# Design review: a minibinder against a TerB family protein

The target is a TerB family tellurite resistance protein from Polyangiales.

Target sequence: MNLSKASFLALAAIGWVDGSLQKPEATGLLRAAKEAGVTGADLAEVEKATQNKIALDAVDVSGLSTWDQVVTYALASWLASVDGVVSSDEHESLGKLGDKLGLDKALRTRAATAANDIACLPEGGRPERFDFQKLIARLKEKLPQVASPRAAT

Starting binder: QKKIYKIYVVLLEGNIILNYFAGGKPQTIKVKRKNKKELEEIKKELKKILEKENPPYYLEEDDDSIAIFVESKKVAKELAEKAIKKLKR

Folding the sequences together gives this model.
């Protein structure tokens, strides 16, 4: 499964909304980027975004497929609500992200519910241990017509 | 900045899972041998509380789940307690 750096830059921007990106969240974000195939200069850019604040307005997501847009929103939804509490600023920023990605309400709901399902798992509340592959699998179950085939393993 | 509390109820693989915030951290309760009818009953009861209390809130709902995001810790506790009570019947 391959996502662009844009997805992870957007995720970092959501993580910075409350003024800081916590170390477990930065670790989980970087691990997910590596699992998604982000390498080289792109991965270095994502890493810089975990160390220095980035604003959502600075992120160009125009090249993302509909599937990548859905995965991006799901990850951001998970990050914002993983501890069971969402700030009003995070809620507003998720709305702006959804608008920026061009996602309609139905797609946002499906993405967010997939993220919430994964948050219910034993490790789902630990950003550094977040199971990215289970999120992808759950999204395929909820949105089979949007999902592109992914190679097993 | 206001805090918005998440109450999440989902039917997965014949189990209902409740995820909520209490005691300063996320909490999870899983109850086996549940079905769609029982989920819908929980959804209805939670919506009755929202209608009665009329807090600032929003929902993310699909066929198998409901997520309630509410700006009142008191109402969030009431919602979680109702869901727990229904799950243990």
């Amino acid at each position: 499964m391959n996502l662009s750096k844009a997805s992870f830059l957007a995720l970092a921007a959501i993580g910075w909304v409350d003024g800081s990106l916590q170390k477990p969240e930065a670790t989980g974000l970087l691990r997910a980027a590596k699992e998604a195939g982000v390498t080289g200069a792109d991965l270095a850019e994502v890493e810089k975004a975990t160390q220095n604040k980035i604003a959502l307005d600075a992120v160009d997501v125009s090249g993302l497929s509909t599937w990548d847009q859905v995965v991006t929103y799901a990850l951001a939804s998970w990050l914002a609500s993983v501890d069971g509490v969402v700030s009003s600023d995070e809620h507003e920023s998720l709305g702006k992200l959804g608008d920026k990605l061009g996602l309609d309400k139905a797609l946002r709901t499906r993405a967010a519910t997939a993220a919430n399902d994964i948050a219910c798992l034993p490790e789902g509340g630990r950003p550094e241990r977040f199971d990215f592959q289970k999120l992808i699998a759950r999204l395929k179950e909820k949105l089979p017509q949007v999902a592109s085939p992914r190679a097993a393993t | 900045q206001k805090k918005i509390y998440k109450i999440y109820v989902v039917l997965l693989e014949g189990n209902i899972i409740l995820n909520y915030f209490a005691g300063g951290k996320p909490q999870t309760i899983k109850v086996k041998r549940k079905n769609k009818k029982e989920l819908e009953e929980i959804k209805k009861e939670l919506k009755k509380i929202l209608e009665k209390e009329n807090p600032p809130y929003y929902l993310e709902e699909d066929d198998d789940s409901i997520a309630i995001f509410v700006e009142s810790k008191k109402v969030a506790k009431e919602l979680a307690e109702k869901a727990i009570k229904k799950l243990k019947r």

The structures and binding outcomes described here are all predicted, not measured.

## Strands 1 and 2

L12M is predicted to bind better than the starting design and becomes the running best. Leucine and methionine at this strand 1 position both rest against target Asp117, while binder Gln1 gains a hydrogen bond to target Asp18. The more flexible methionine may fit more easily, though the local contacts do not explain the gain.

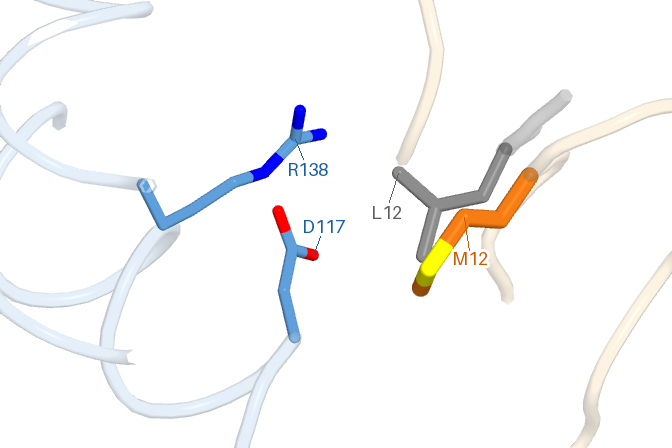
L12M beside target Asp117 and Arg138, with the old side chain gray, the new one orange and target residues blue. Only one of the repeated predictions is pictured each time, with dashes for its possible hydrogen bonds; the description keeps to bonds found in a majority of the models.

K6E scores far below the running best. Binder Lys6, on strand 1, hydrogen bonds to target Ser81 and Asn116 and pairs its backbone with target Gly84. The mutant cannot be placed reliably on the target, plausibly because glutamate cannot donate the side-chain hydrogen bonds that lysine does.

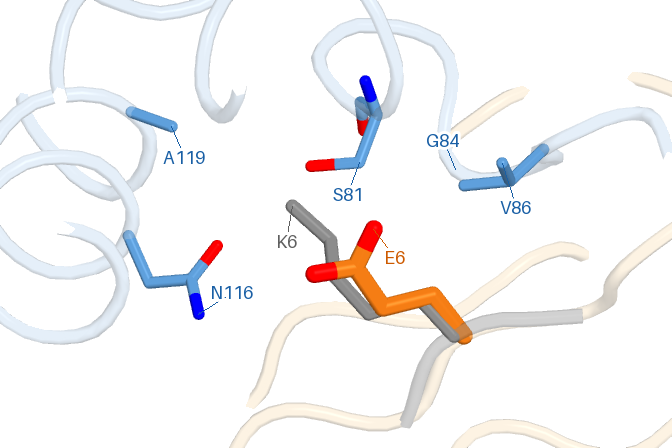
K6E, laid onto the earlier design's pose, with target Ser81, Gly84, Val86, Asn116 and Ala119.

Y20I is predicted to bind far worse. Binder Tyr20, on strand 2, has no consistent contact with the target, yet replacing it leaves the binding mode uncertain. Contacts cannot account for this; the ring may support the binder's own fold.

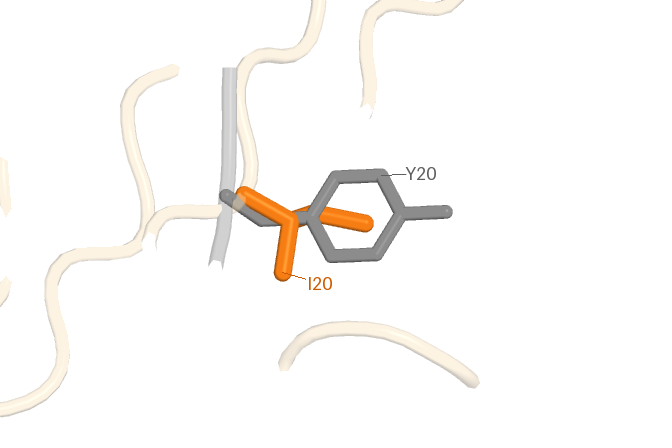
Y20I, with no target residue near enough to draw.

## Strands 4, 5 and 3

Y58M scores far below the running best. On strand 4, binder Tyr58 both lies against target His91 and hydrogen bonds to it, whereas methionine keeps only the packing. Binder Met12 and Phe69 also lose contact with target Asp117 and Val86, respectively, suggesting that the tyrosine helps seat the whole sheet.

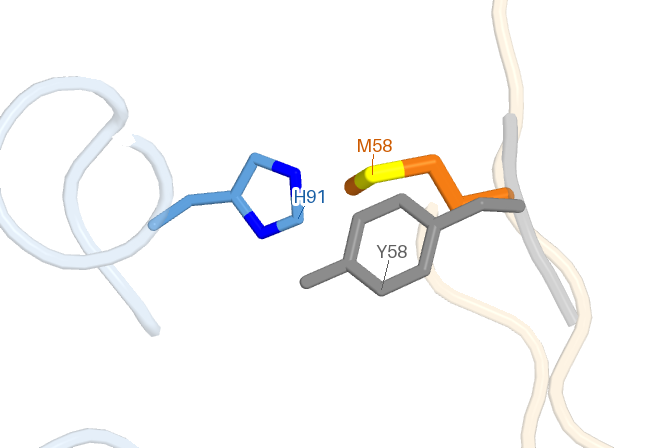
Y58M beside target His91.

With S65T, the binder is predicted to bind worse. Serine at this strand 5 position only grazes target Thr113; threonine presses against it and hydrogen bonds to target Asp117. Other contacts form nearby, but binder Gln1 loses target Asp18 and Ser87, so a local gain may come at a distant cost.

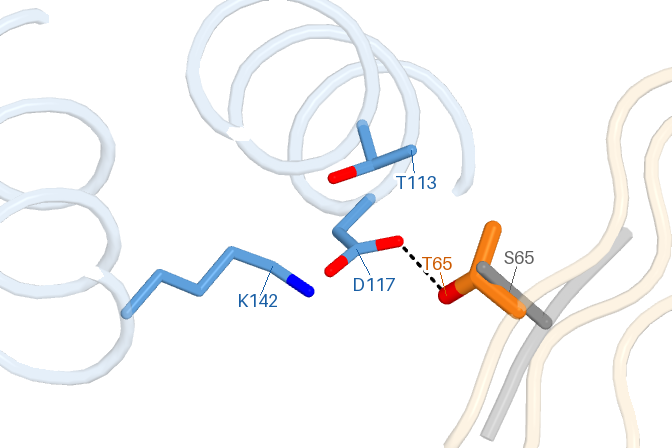
S65T with target Thr113, Asp117 and Lys142.

K25P scores far below the running best. Binder Lys25, on strand 3, merely brushes target Asp83, and proline makes no lasting contact. Binder Tyr5 also leaves target Val85, and binder Lys6 loses its bond to the target's Ser81 backbone. Proline, with its constrained backbone and missing amide hydrogen, probably distorts the sheet.

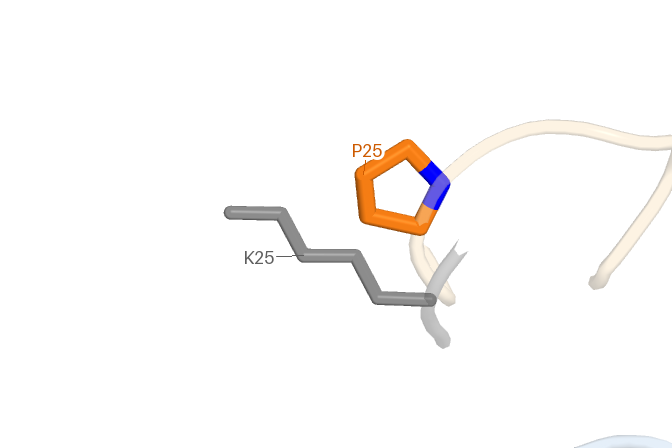
K25P, with no target residue within drawing range.

## Along strand 1

Y8F is predicted to bind worse. Binder Tyr8 lies against target Asn116 and Cys120 and hydrogen bonds to target Asp117 and the Thr113 backbone. Phenylalanine preserves the packing but loses both bonds. The hydroxyl appears to matter, and new contacts from binder Val10 and Glu60 do not compensate.

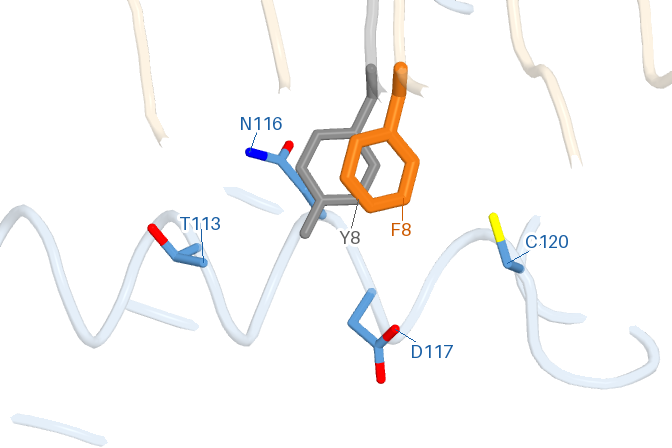
Y8F with target Thr113, Asn116, Asp117 and Cys120.

The V10I mutant scores far below the running best. Valine scarcely reaches target Asp117 and Cys120, while isoleucine settles against both. However, binder Lys2 loses a backbone hydrogen bond to target Ser88, and binder Asn19 leaves target Cys120. The extra carbon may act as a wedge.

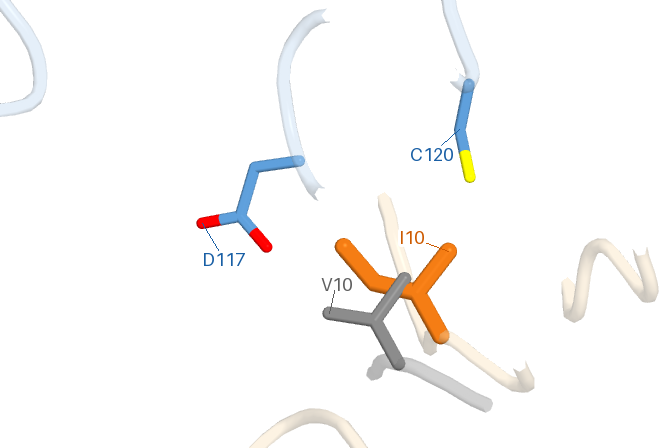
V10I beside target Asp117 and Cys120.

K6L is predicted to bind far worse. Leucine keeps the backbone pairing with target Gly84 but makes none of lysine's hydrogen bonds to target Ser81 and Asn116. Together with K6E, this suggests that the site needs a long side chain ending in a hydrogen bond donor.

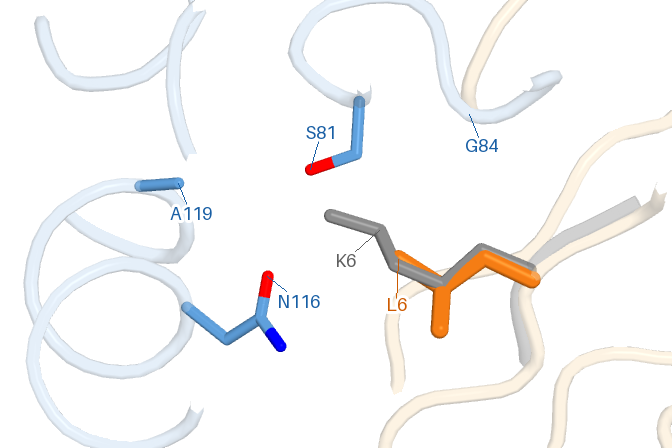
K6L with target Ser81, Gly84, Asn116 and Ala119.

Y5R scores far below the running best. Binder Tyr5 covers target Val85, whereas arginine finds no stable partner. Binder Asp64 gains a salt bridge to target Lys142, but binder Lys6 loses its bond to the target's Ser81 backbone. An aromatic ring likely suits the nonpolar valine better than a charged chain does.

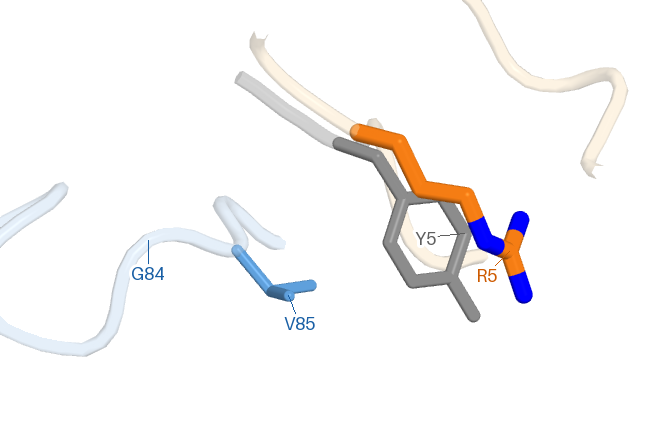
Y5R beside target Gly84 and Val85.

For Y8R, predicted binding is far worse. Arginine retains tyrosine's bond to the target's Thr113 backbone and forms a salt bridge with target Asp117, which looks favorable. It also bonds to the backbone of target Asn116, while binder Lys6 loses its own bond to that residue. Arginine may disturb this network, where tyrosine offers both a rigid ring and a polar tip.

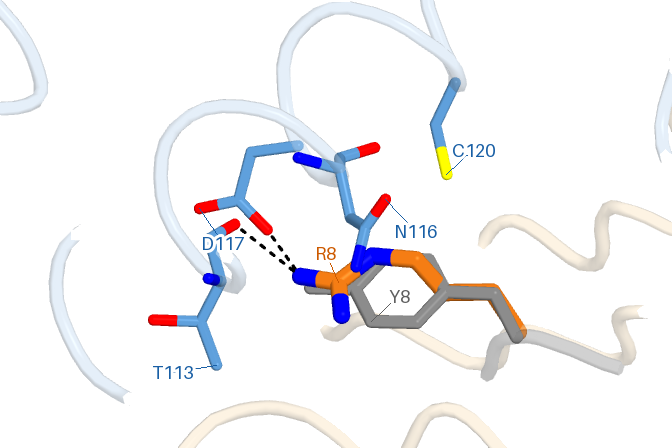
Y8R with target Thr113, Asn116, Asp117 and Cys120.

M12F scores far below the running best. The ring gives up methionine's contact with target Asp117 for target Leu121 and Arg138, and binder Lys2 loses a backbone hydrogen bond to target Ser88. Bulkier than leucine or methionine, phenylalanine may shift how the strand sits.

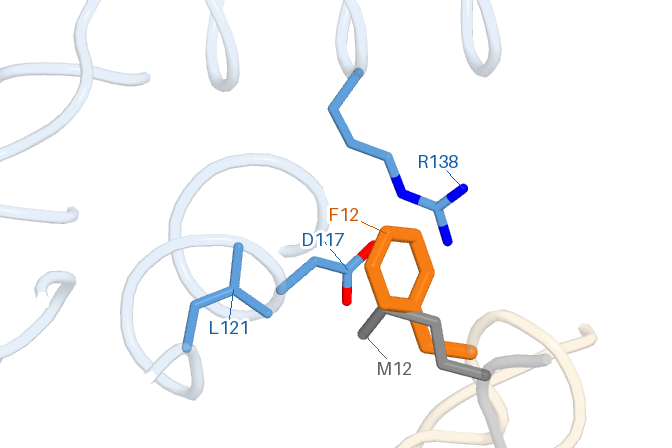
M12F with target Asp117, Leu121 and Arg138.

## Around target Ser81 to Val85

F21Q scores about level with the running best and is not carried forward. Binder Phe21, on strand 2, touches target Gly84 and Val85. Glutamine still reaches Val85 and adds a hydrogen bond to the target's Asp83 backbone, which may offset the loss of the ring.

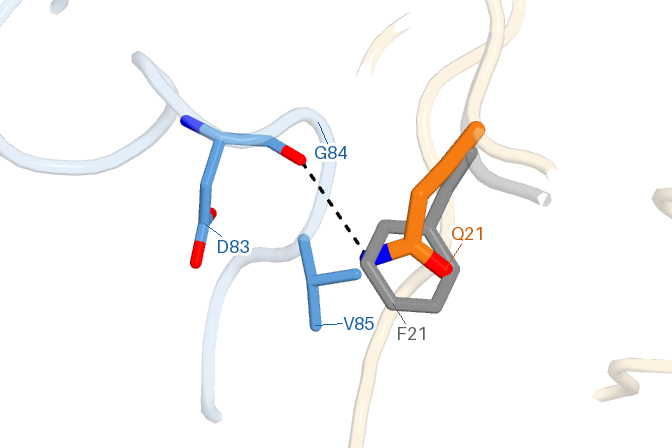
F21Q with target Asp83, Gly84 and Val85.

K6R is predicted to bind better and joins L12M in the running best. Arginine preserves lysine's hydrogen bonds to target Ser81 and Asn116 and the backbone pairing with target Gly84. Binder Glu60 gains a bond to Asn116 as well. The guanidinium group, with its several donors, probably serves this polar site better than a single amine.

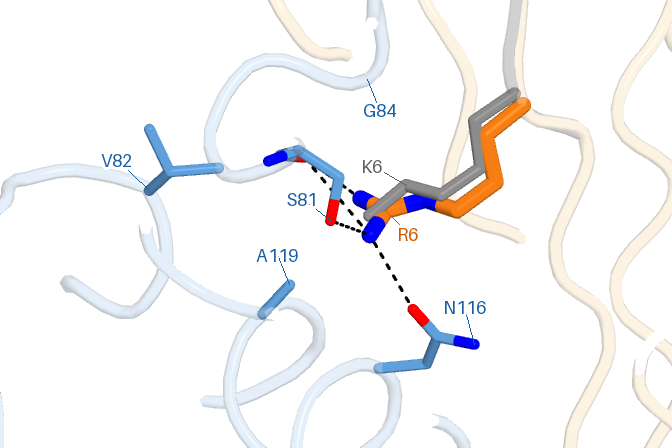
K6R with target Ser81, Val82, Gly84, Asn116 and Ala119.

## The face of strand 2

I17L scores above the running best and is kept alongside L12M and K6R. Both isomers lie against target Cys120, but with leucine, binder Thr28 on strand 3 reaches that cysteine too. Moving the branch away from the backbone may let the surfaces close more snugly.

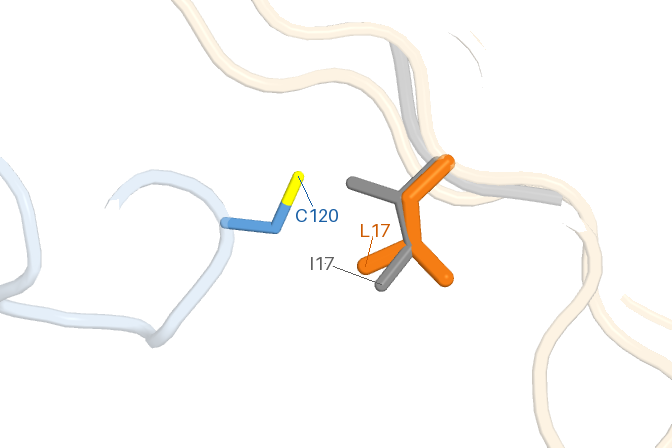
I17L beside target Cys120.

The N19R mutant is predicted to bind far worse. Binder Asn19 touches target Ala119 and hydrogen bonds to its backbone. Arginine keeps both interactions and adds target Cys120 and the Val82 backbone. Yet binder Gln1 and Glu60 lose their hydrogen bonds to target Ser87 and Asn116, respectively, so accommodating the longer chain may strain the wider interface.

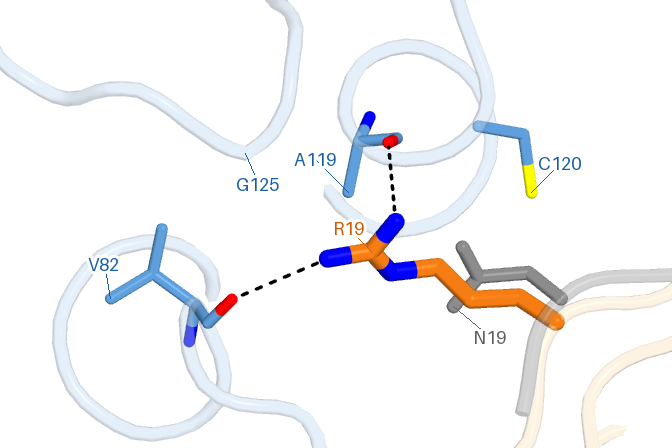
N19R with target Val82, Ala119, Cys120 and Gly125.

F21A scores below the running best. Alanine touches target Gly84 but lacks phenylalanine's contact with target Val85, and binder Glu60 loses its bond to target Asn116. Since glutamine is tolerated here, reaching Val85 seems more important than being aromatic.

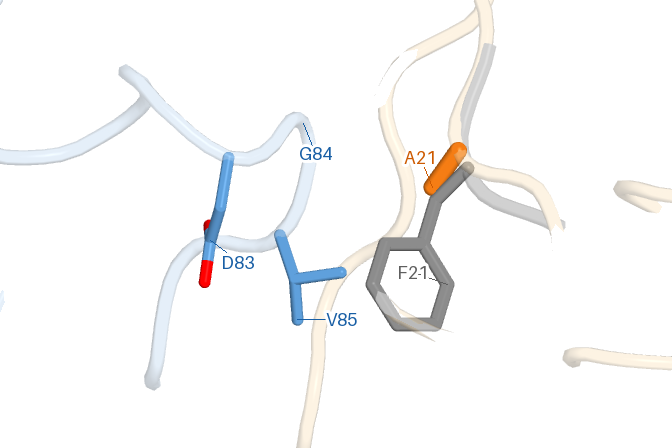
F21A with target Asp83, Gly84 and Val85.

## The interface as a whole

The best design overall is K6R/L12M/I17L, which is predicted to bind far better than the starting binder and has a confidently modelled interface.

Final binder: QKKIYRIYVVLMEGNILLNYFAGGKPQTIKVKRKNKKELEEIKKELKKILEKENPPYYLEEDDDSIAIFVESKKVAKELAEKAIKKLKR

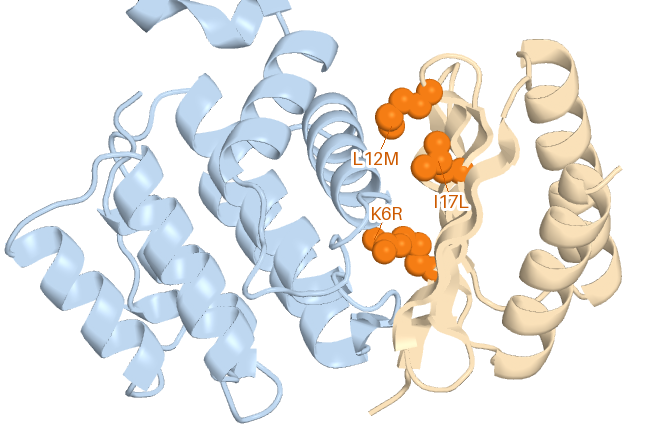
The final complex, with the target pale blue, the binder pale orange and the side chains changed by K6R/L12M/I17L as orange spheres.

The predictions favor a binder that pairs its backbone with the target's Gly84 to Ser88 stretch, here through binder Lys2, Ile4 and Arg6. Position 6 needs a long hydrogen bond donor for target Ser81 and Asn116, with arginine preferred to lysine. Three binder tyrosines are worth keeping: Tyr5 against target Val85, Tyr8 bonded to target Asp117, and Tyr58 bonded to target His91.

Around that core, the predictions favor moderately sized binder side chains: flexible methionine at 12, leucine at 17 against target Cys120, valine at 10 and asparagine at 19. Position 21 accepts phenylalanine or glutamine, both long enough to reach target Val85.

They argue against glutamate or leucine at binder position 6, extra bulk at 10, a ring at 12, arginine at 5, 8 or 19, and threonine at 65. Even positions with little target contact call for care, as isoleucine at 20 and proline at 25 show. Several mutants add local contacts and still score below the running best, so each new contact should be weighed against what is lost elsewhere.